The target is a DNA-binding MarR family transcriptional regulator from Paenibacillus.

Target sequence: MSKEQNTTLLLNKLLCVSRQLKRSLQVMNIDPNLNNSTISVMFQLEHHSMKMNDIADYLCITLGAATSLVDKLERQHLVERVRSVEDRRIIFVQLTSTGKDKIQSLRNHILSEVRSIFNEVSNEDLQSYIHTAQSLEALLSAYNENVCKTT

Starting nanobody sequence: QVQLQESGGGLVQAGGSLTLSCAVSGLTVSRYDMGWFRQAPGKEREFVAAIIARGGSTYYTDSVKGRFTISRDNAKNTVFLQMNSLKPEDTAVYYCAARFPGGWFGGLEPPFFRYWGQGTQVTVSS

Predicted structure:
């Protein structure tokens, strides 16, 4: 097959994999009040607190949409807004203790399901998939750096 | 191509200070999670400090809290590690590393970082 044909096939396969991964993650989600966007933000908040602009940038959405998402999570008592100790004009979003427990439980469930999916895949094949995914991520990230000039 | 180049390592007396620099090309440091790791002889590479993409929240391993400060200069595309009150147990090769933010799983452990520098030696004499 030509390089052009292989490039087209690769793009089609990546789009298919992306679609199946999103569907699988939604099926693995045991909390009907959460979706992939809210879960994704909660996983980021487990590692560090975030300003509203950081959340908007992370999800590639408007600041208004990020505010609405955070309001939804706050109403569920999963996140809270806190002022920075160093600069009280700065407001961070962070997980509550309830939010931390929720995302830890969800992480454990998702990882268990993922281990089952890949159970019969050899460690050699897993390492090959990881290397391929890293290469693809690097190419797409380089492209995005060149074309994404705001935020 | 992404390149991370550490500098500023050397020999320093216990209680002294040292500043490590990591000059980065091929990516924008403010858009990546940037970290410092270290590896002492005969030990596993361990997390030292990280500064998170965009918002710039910082994280430190317990043994360096209050003594080390990670920072970045977005205009110079450079990450720094200010090391104060150095102890002999801080002796190690220090590595700068970067990862694309947004992963759902994994903390600040070495396997989750994609790009690595070659390292710079820090030696703290007693």
């Amino acid at each position: 097959m030509s390089k052009e044909q292989n490039t087209t096939l690769l793009l089609n396969k990546l789009l298919c994999v992306s679609r199946q991964l999103k569907r699988s993650l939604q099926v693995m989600n045991i909390d009907p009040n959460l979706n992939n966007s809210t879960i994704s933000v909660m996983f980021q908040l487990e590692h560090h607190s975030m300003k509203m602009n950081d959340i908007a940038d992370y999800l590639c959405i408007t600041l208004g949409a990020a505010t609405s998402l955070v309001d939804k999570l706050e109403r569920q008592h999963l996140v809270e807004r806190v002022r920075s100790v160093e600069d009280r004009r700065i407001i961070f979003v962070q997980l509550t203790s309830t939010g931390k427990d929720k995302i830890q439980s969800l992480r454990n469930h998702i990882l268990s399901e993922v281990r089952s999916i890949f159970n019969e895949v050899s460690n050699e094949d897993l390492q090959s998939y990881i290397h391929t995914a890293q290469s693809l991520e690097a190419l797409l990230s380089a492209y995005n750096e060149n074309v994404c000039k705001t935020t | 191509q992404v390149q991370l180049q550490e500098s500023g390592g050397g020999l320093v007396q216990a209680g002294g200070s040292l500043t490590l620099s990591c000059a980065v090309s091929g990516l924008t440091v403010s858009r990546y999670d940037m970290g410092w790791f270290r590896q002492a002889p005969g030990k596993e590479r361990e997390f030292v400090a990280a500064i998170i993409a965009r918002g710039g929240s910082t994280y430190y391993t317990d043994s360096v809290k209050g003594r080390f400060t990670i920072s970045r200069d977005n205009a110079k595309n450079t990450v720094f590690l200010q090391m104060n009150s150095l102890k002999p147990e801080d002796t190690a090769v220090y590595y700068c590393a970067a990862r694309f933010p947004g992963g759902w799983f994994g903390g600040l452990e070495p396997p989750f970082f994609r790009y690595w520098g070659q390292g710079t030696q820090v030696t703290v004499s007693s």

Every structure and every effect on binding described here comes from computation, not from measurement.

The first mutant puts G102S and F105D into the nanobody's CDR3, and it scores far below the starting design, its parent. In the parent, the G102 backbone hydrogen-bonds to target Y58, and F105 sits against target F43, R107, I110 and L111. The mutant cannot be placed reliably, so its contacts are unknown. A carboxylate in that mostly hydrophobic patch is probably costly, though the serine may contribute too.

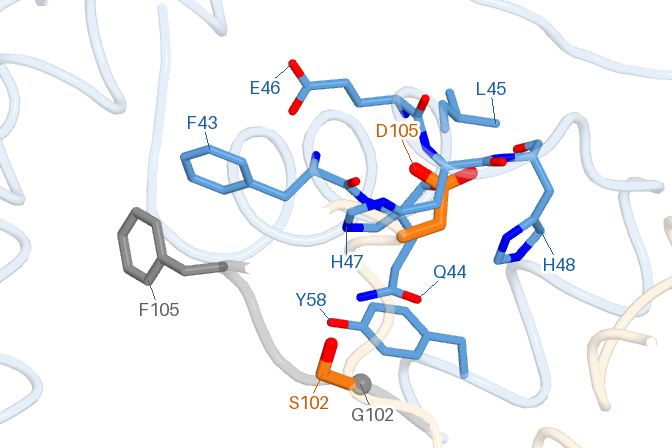
G102S and F105D laid onto the parent's pose near target F43, Q44 and Y58, with old side chains in gray, new ones in orange and target residues in blue. Throughout, dashed lines are the polar contacts of just the one model drawn; the text goes by what most predictions agree on, which may be fewer bonds.

Pairing F105D with G107Y also scores below the parent. Binder G107 only grazes target H47, and again the mutant has no trustworthy pose. The shared aspartate makes loss of the F105 ring the natural suspect, but neither mutant tests it alone.

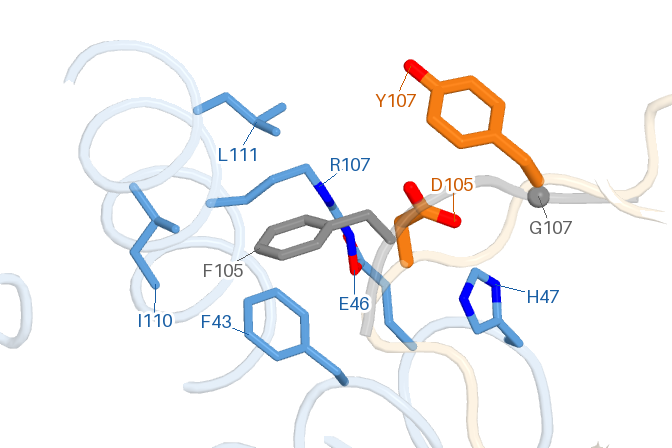
F105D and G107Y overlaid on the parent's pose, with target F43, H47, I110 and L111.

I52S in CDR2 with R114Y in CDR3 is predicted to bind more tightly. I52 has no steady contact, while S52 brushes target H48. R114 packs against target Q134, and Y114 covers both Q134 and A138, plausibly because a flat ring suits this helix surface better than a flexible, charged chain. Binder Y59 loses its hydrogen bond to the backbone of target S49, but the pair comes out ahead and both mutations are kept.

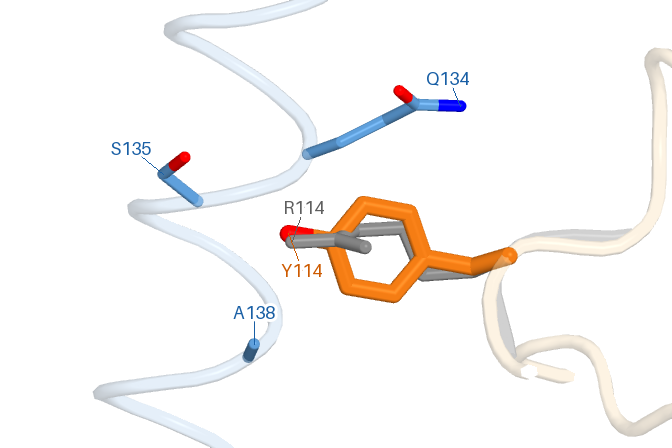
R114Y beside target Q134, S135 and A138.

On this new parent, W104F plus Y114S is predicted to be harmful. The CDR3 tryptophan touches target L25, I39, S40 and F43, whereas phenylalanine keeps only S40. S114 gives up target Q134 and A138 for a glancing contact with E137, and binder F100 comes away from target E137, A138 and S141. Both smaller side chains lose packing, so either could be responsible.

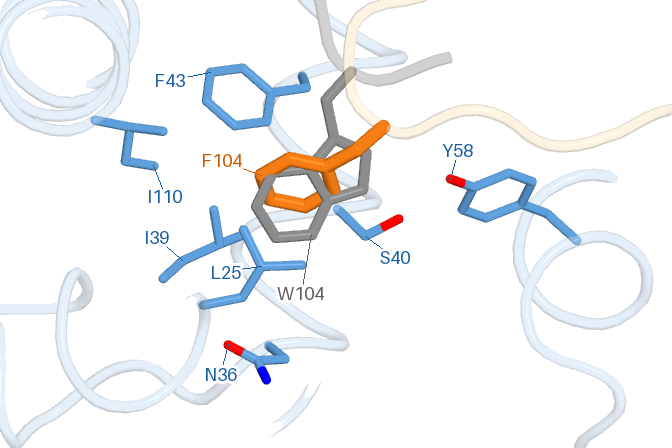
W104F among target L25, I39, S40 and F43.

S57G in CDR2 and F112W in CDR3 are together predicted to stabilize the complex. Their own contacts don't explain why: S57 only brushes target H48, and G57, F112 and W112 have no steady partner on the target. The effect may be indirect, since binder W104 now reaches target I110 and binder Y114 adds target S135. Both mutations join the parent.

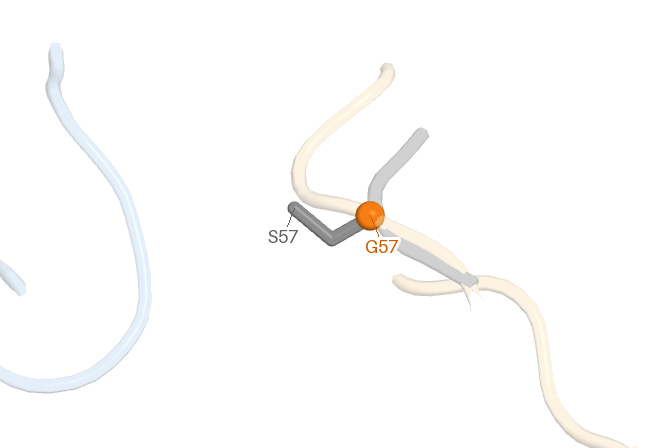
S57G, with the old binder laid onto the new pose and no target residue near enough to draw.

The F100E, Y114F mutant is predicted to bind much more weakly. In CDR3, the F100 ring lies across target E137, A138 and S141, and glutamate replaces all that with a hydrogen bond to S141. F114 still holds target Q134 and A138, dropping only S135. That suggests the larger problem is at position 100, where packing is lost and a negative charge arrives near target E137.

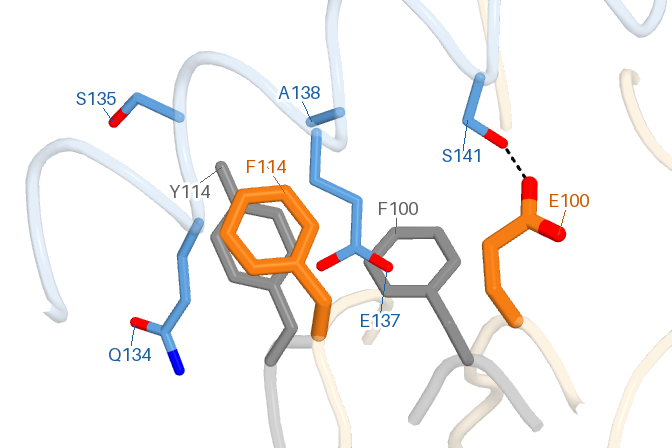
F100E and Y114F along target Q134, E137, A138 and S141.

Combining L27I in CDR1 with Y115R in CDR3 scores below the parent. Locally, both improve on the faint contacts they replace: I27 packs against target E145, and R115 rests on target A138 and hydrogen-bonds to its backbone. However, the pose shifts, and although binder Y114 picks up target E137, binder F100 loses its whole patch. The new contacts apparently don't make up for that.

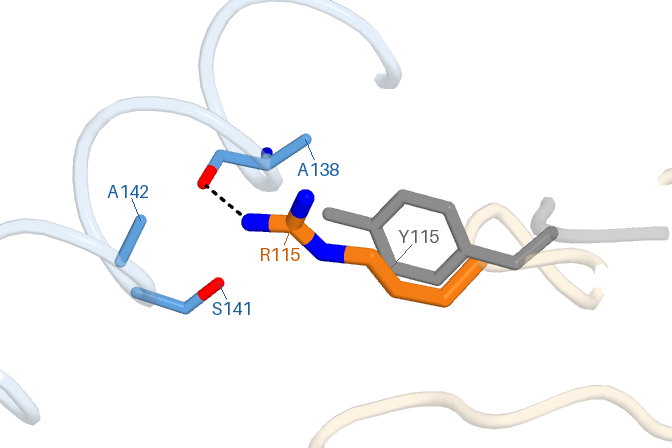
Y115R next to target A138, S141 and A142.

F100G with G102A is predicted to destabilize the complex severely. Glycine keeps none of the ring's contacts, and A102 retains the backbone hydrogen bond to target Q44 but not the one to Y58. The binder also shifts on the target. Either mutation could account for part of the drop.

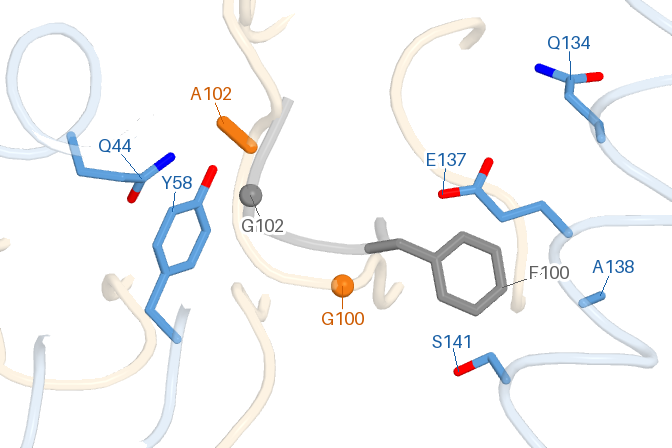
F100G and G102A with target Q44, Y58, E137, A138 and S141.

When F100G is paired with P111V instead, the mutant again scores far below the parent. G100 hardly reaches target E137, and V111 lacks the backbone hydrogen bond that the CDR3 proline makes to target Q134. The pose moves, and binder Y114 leaves target S135 and A138. A similar result with a different partner points toward the missing phenylalanine.

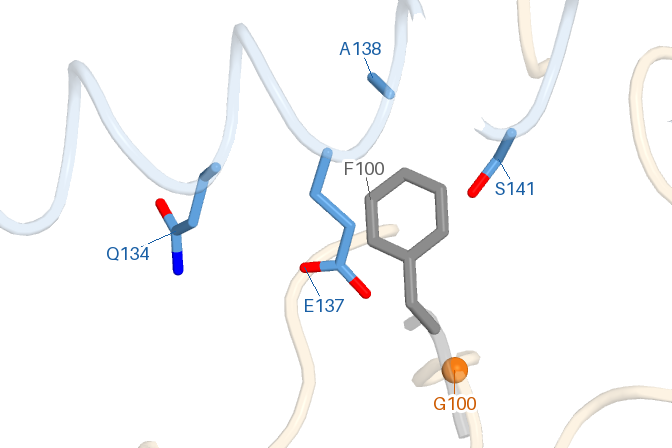
F100G facing target Q134, E137, A138 and S141.

Y32L in CDR1 plus Y115F is predicted to be harmless, with no real gain, so the parent stays. Leucine cannot make the Y32 hydroxyl's hydrogen bond to target S141, and F115 loses a faint touch on target A138. Among other small changes, binder Y59 gains packing and a hydrogen bond at target H47. Either these two tyrosines contribute little or their loss is offset.

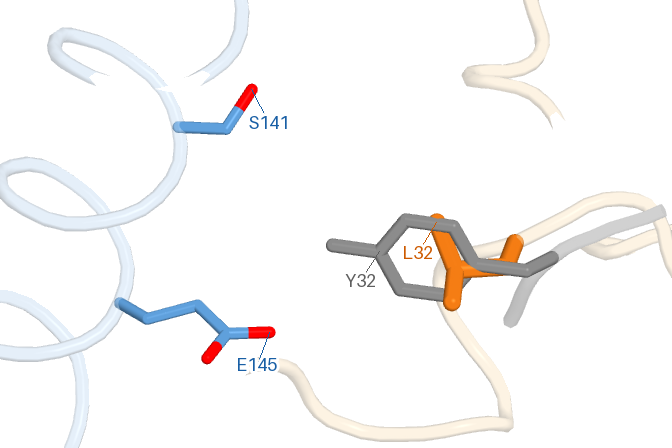
Y32L near target S141 and E145.

L27F with G56R scores about level with the parent and is not kept. Binder position 27 skims target E145 with either side chain. In CDR2, R56 reaches target F92, where glycine only grazed H47 and H48, while binder T28 loses a backbone hydrogen bond to target E145. There seems to be room for bulk at both positions, without a net reward.

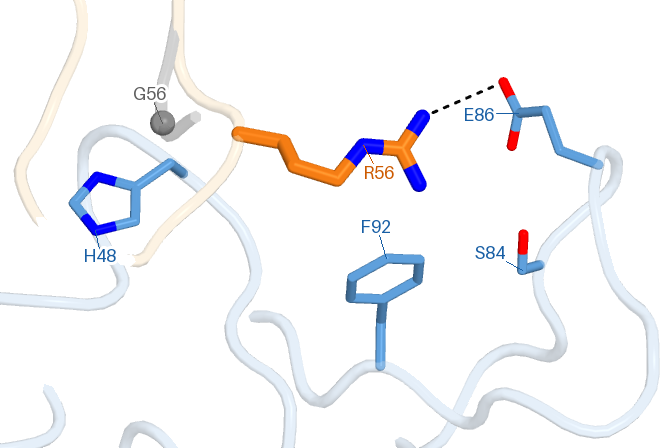
G56R with target H48, S84, E86 and F92.

R54Y in CDR2 together with G106F in CDR3 is predicted to be helpful. R54 forms a salt bridge with target D57, which the tyrosine trades for packing against target M50 and Y58 and a backbone hydrogen bond to H48. F106 settles against target H47, where glycine had no steady contact. Binder S52 and Y59 also gain hydrogen bonds, to target H48 and the H47 backbone respectively. Rings plausibly suit this surface of methionine, tyrosine and histidine, though the credit can't be divided. Both mutations carry forward.

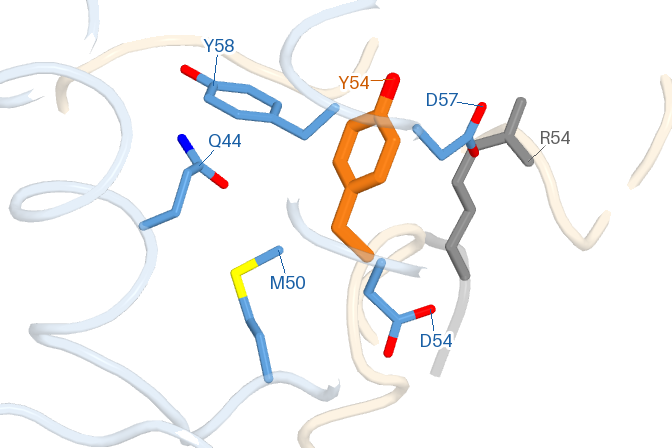
R54Y near target M50, D57 and Y58, with the old binder laid onto the new pose.

A53G plus F100G is predicted to bind far more weakly than the updated parent. Position 53 in CDR2 has no steady target contact before or after. G100 again loses target E137, A138 and S141, and the backbone of binder G102 lets go of target Y58. The F100 ring may therefore help hold CDR3 in shape, although extra flexibility in CDR2 could also matter.

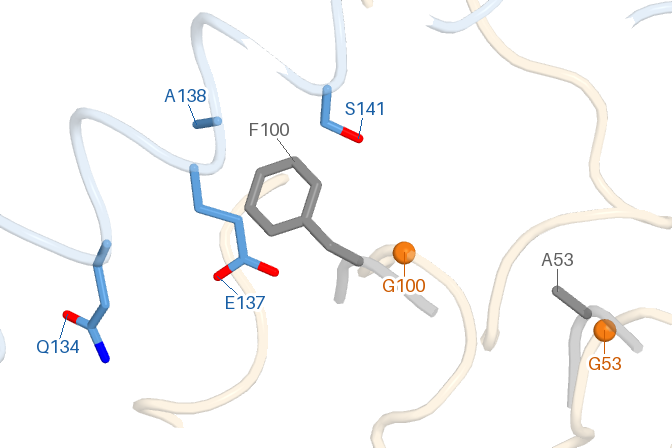
F100G and A53G, shown with target E137, A138 and S141.

The adjacent CDR2 mutations Y54T and G55H score far below the parent. No dependable pose emerges, so only the old contacts offer clues. Threonine is probably too short to span target M50 and Y58, and histidine may crowd the spot where G55 passes close to target H48, S49 and D54.

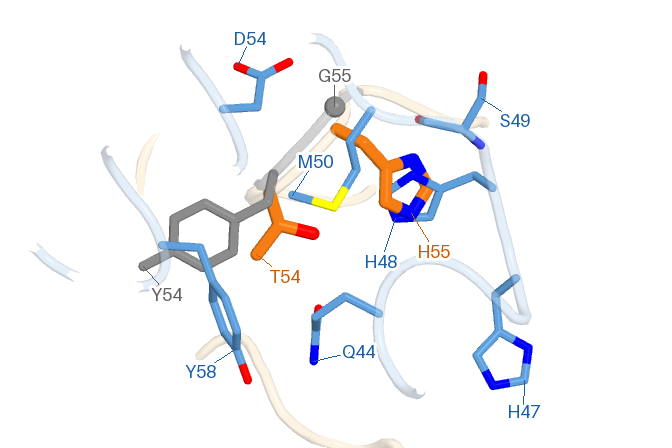
Y54T and G55H laid onto the parent's pose beside target H48, M50, D54 and Y58.

S52T with W104R is predicted to be very harmful. T52 keeps the hydrogen bond to target H48 and adds packing on H47, so it looks like the milder change. R104 still touches target L25, I39 and F43 and makes hydrogen bonds to N36 and R107, but it loses S40 and I110. Binder F100 also comes off its patch. The likely cost is a charge in a largely hydrophobic site that the broad indole fills better.

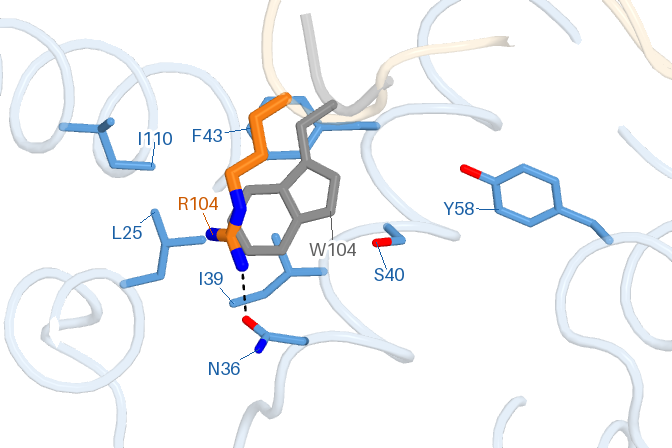
W104R among target L25, N36, I39, F43 and I110.

F100Y and Y114L together are predicted to destabilize the complex. L114 keeps target Q134 and A138 and adds E137, but Y100 manages only a light touch on target E137. Binder S52 and Y54 lose their hydrogen bonds to target H48, as does binder G102 to target Y58. Even an added hydroxyl may fit poorly at position 100, though the leucine could share the blame.

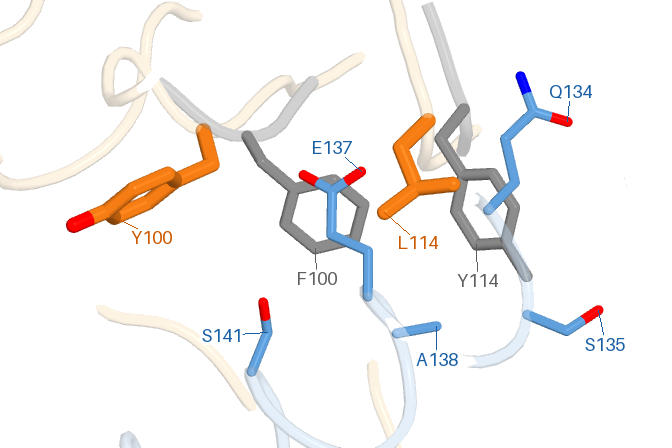
F100Y and Y114L against target Q134, E137, A138 and S141.

The G103S, F105S mutant is predicted to bind more weakly. S103 swaps the glycine's backbone hydrogen bond to target Q44 for a hydrogen bond to S40 and packing on F43. S105 loses the ring's hold on target F43 and L111, and binder F100 slips off target A138 and S141. This fits the F105D mutants in suggesting that a small polar residue is a poor substitute at 105.

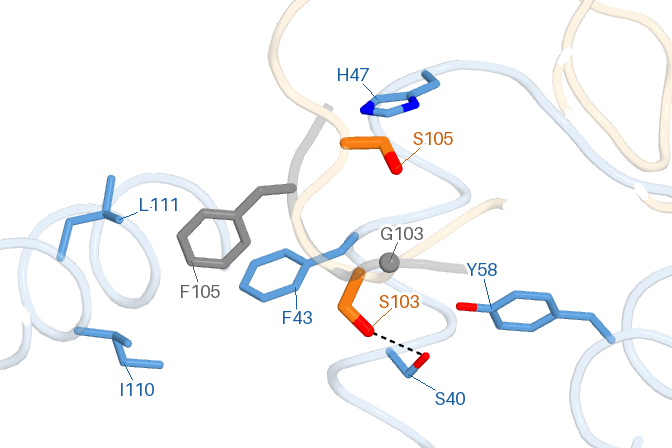
G103S and F105S with target S40, F43, I110 and L111.

Y54E with G55Y scores far below the parent, and its placement on the target is too uncertain to read contacts from. Glutamate removes the ring that lay on target M50 and Y58 and may be repelled by target D54 and D57. Tyrosine at 55, like histidine, may simply not fit.

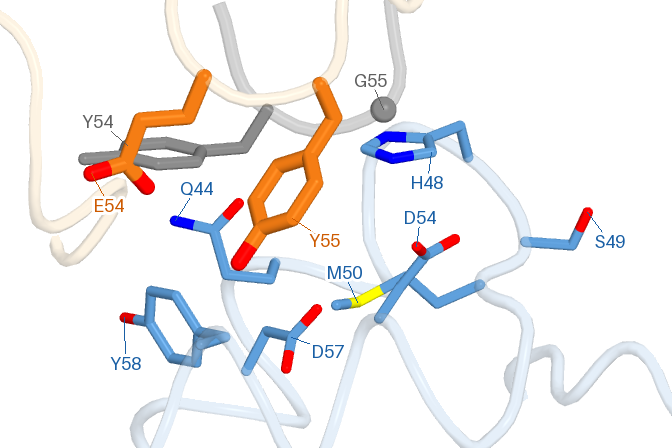
Y54E and G55Y overlaid on the parent's pose near target M50, D54, D57 and Y58.

The best design overall carries I52S, R54Y, S57G, G106F, F112W and R114Y. It scores far above the starting nanobody, and its interface is predicted with moderate confidence.

Final sequence: QVQLQESGGGLVQAGGSLTLSCAVSGLTVSRYDMGWFRQAPGKEREFVAAISAYGGGTYYTDSVKGRFTISRDNAKNTVFLQMNSLKPEDTAVYYCAARFPGGWFFGLEPPWFYYWGQGTQVTVSS

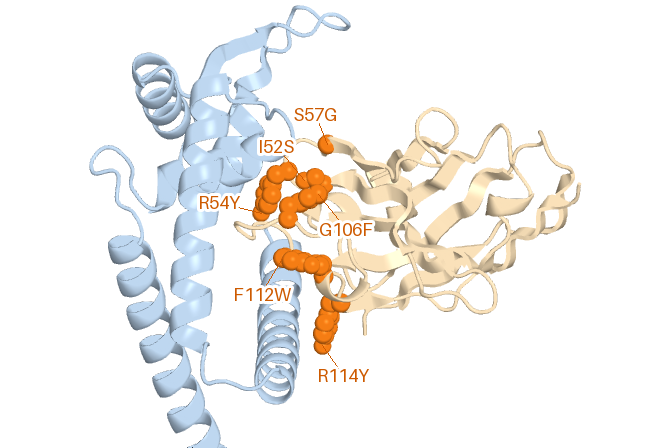
The whole final complex, with the target in pale blue, the binder in pale orange and side chains that differ from the start as orange spheres.

For this target, the predictions favor a binder built around aromatic side chains, mostly in CDR3. They prefer tryptophan at 104 against target L25, N36, I39, S40, F43 and I110, with phenylalanine at 105 on target F43 and L111. Phenylalanine at 100 covers target E137, A138 and S141, and every mutant that loses this packing scores lower, even when F100 itself is unchanged. Around that core, the favored binder has Y114 on target Q134 and A138, Y54 on target M50 and Y58, F106 on target H47, and a small hydroxyl residue at 52 bonding to target H48. Each of these arrived in a pair, as did G57 and W112, so their individual worth is uncertain.

The predictions also favor leaving glycine at binder positions 102 and 103, whose backbones bond to target Y58 and Q44, and at 55, although these were only changed alongside an important aromatic. They disfavor charged or smaller residues at 100, 104 and 105, and a short or acidic residue at 54 combined with a bulky one at 55. Avoid trading the core ring packing for new hydrogen bonds, since the mutants that do so are all predicted to bind more weakly.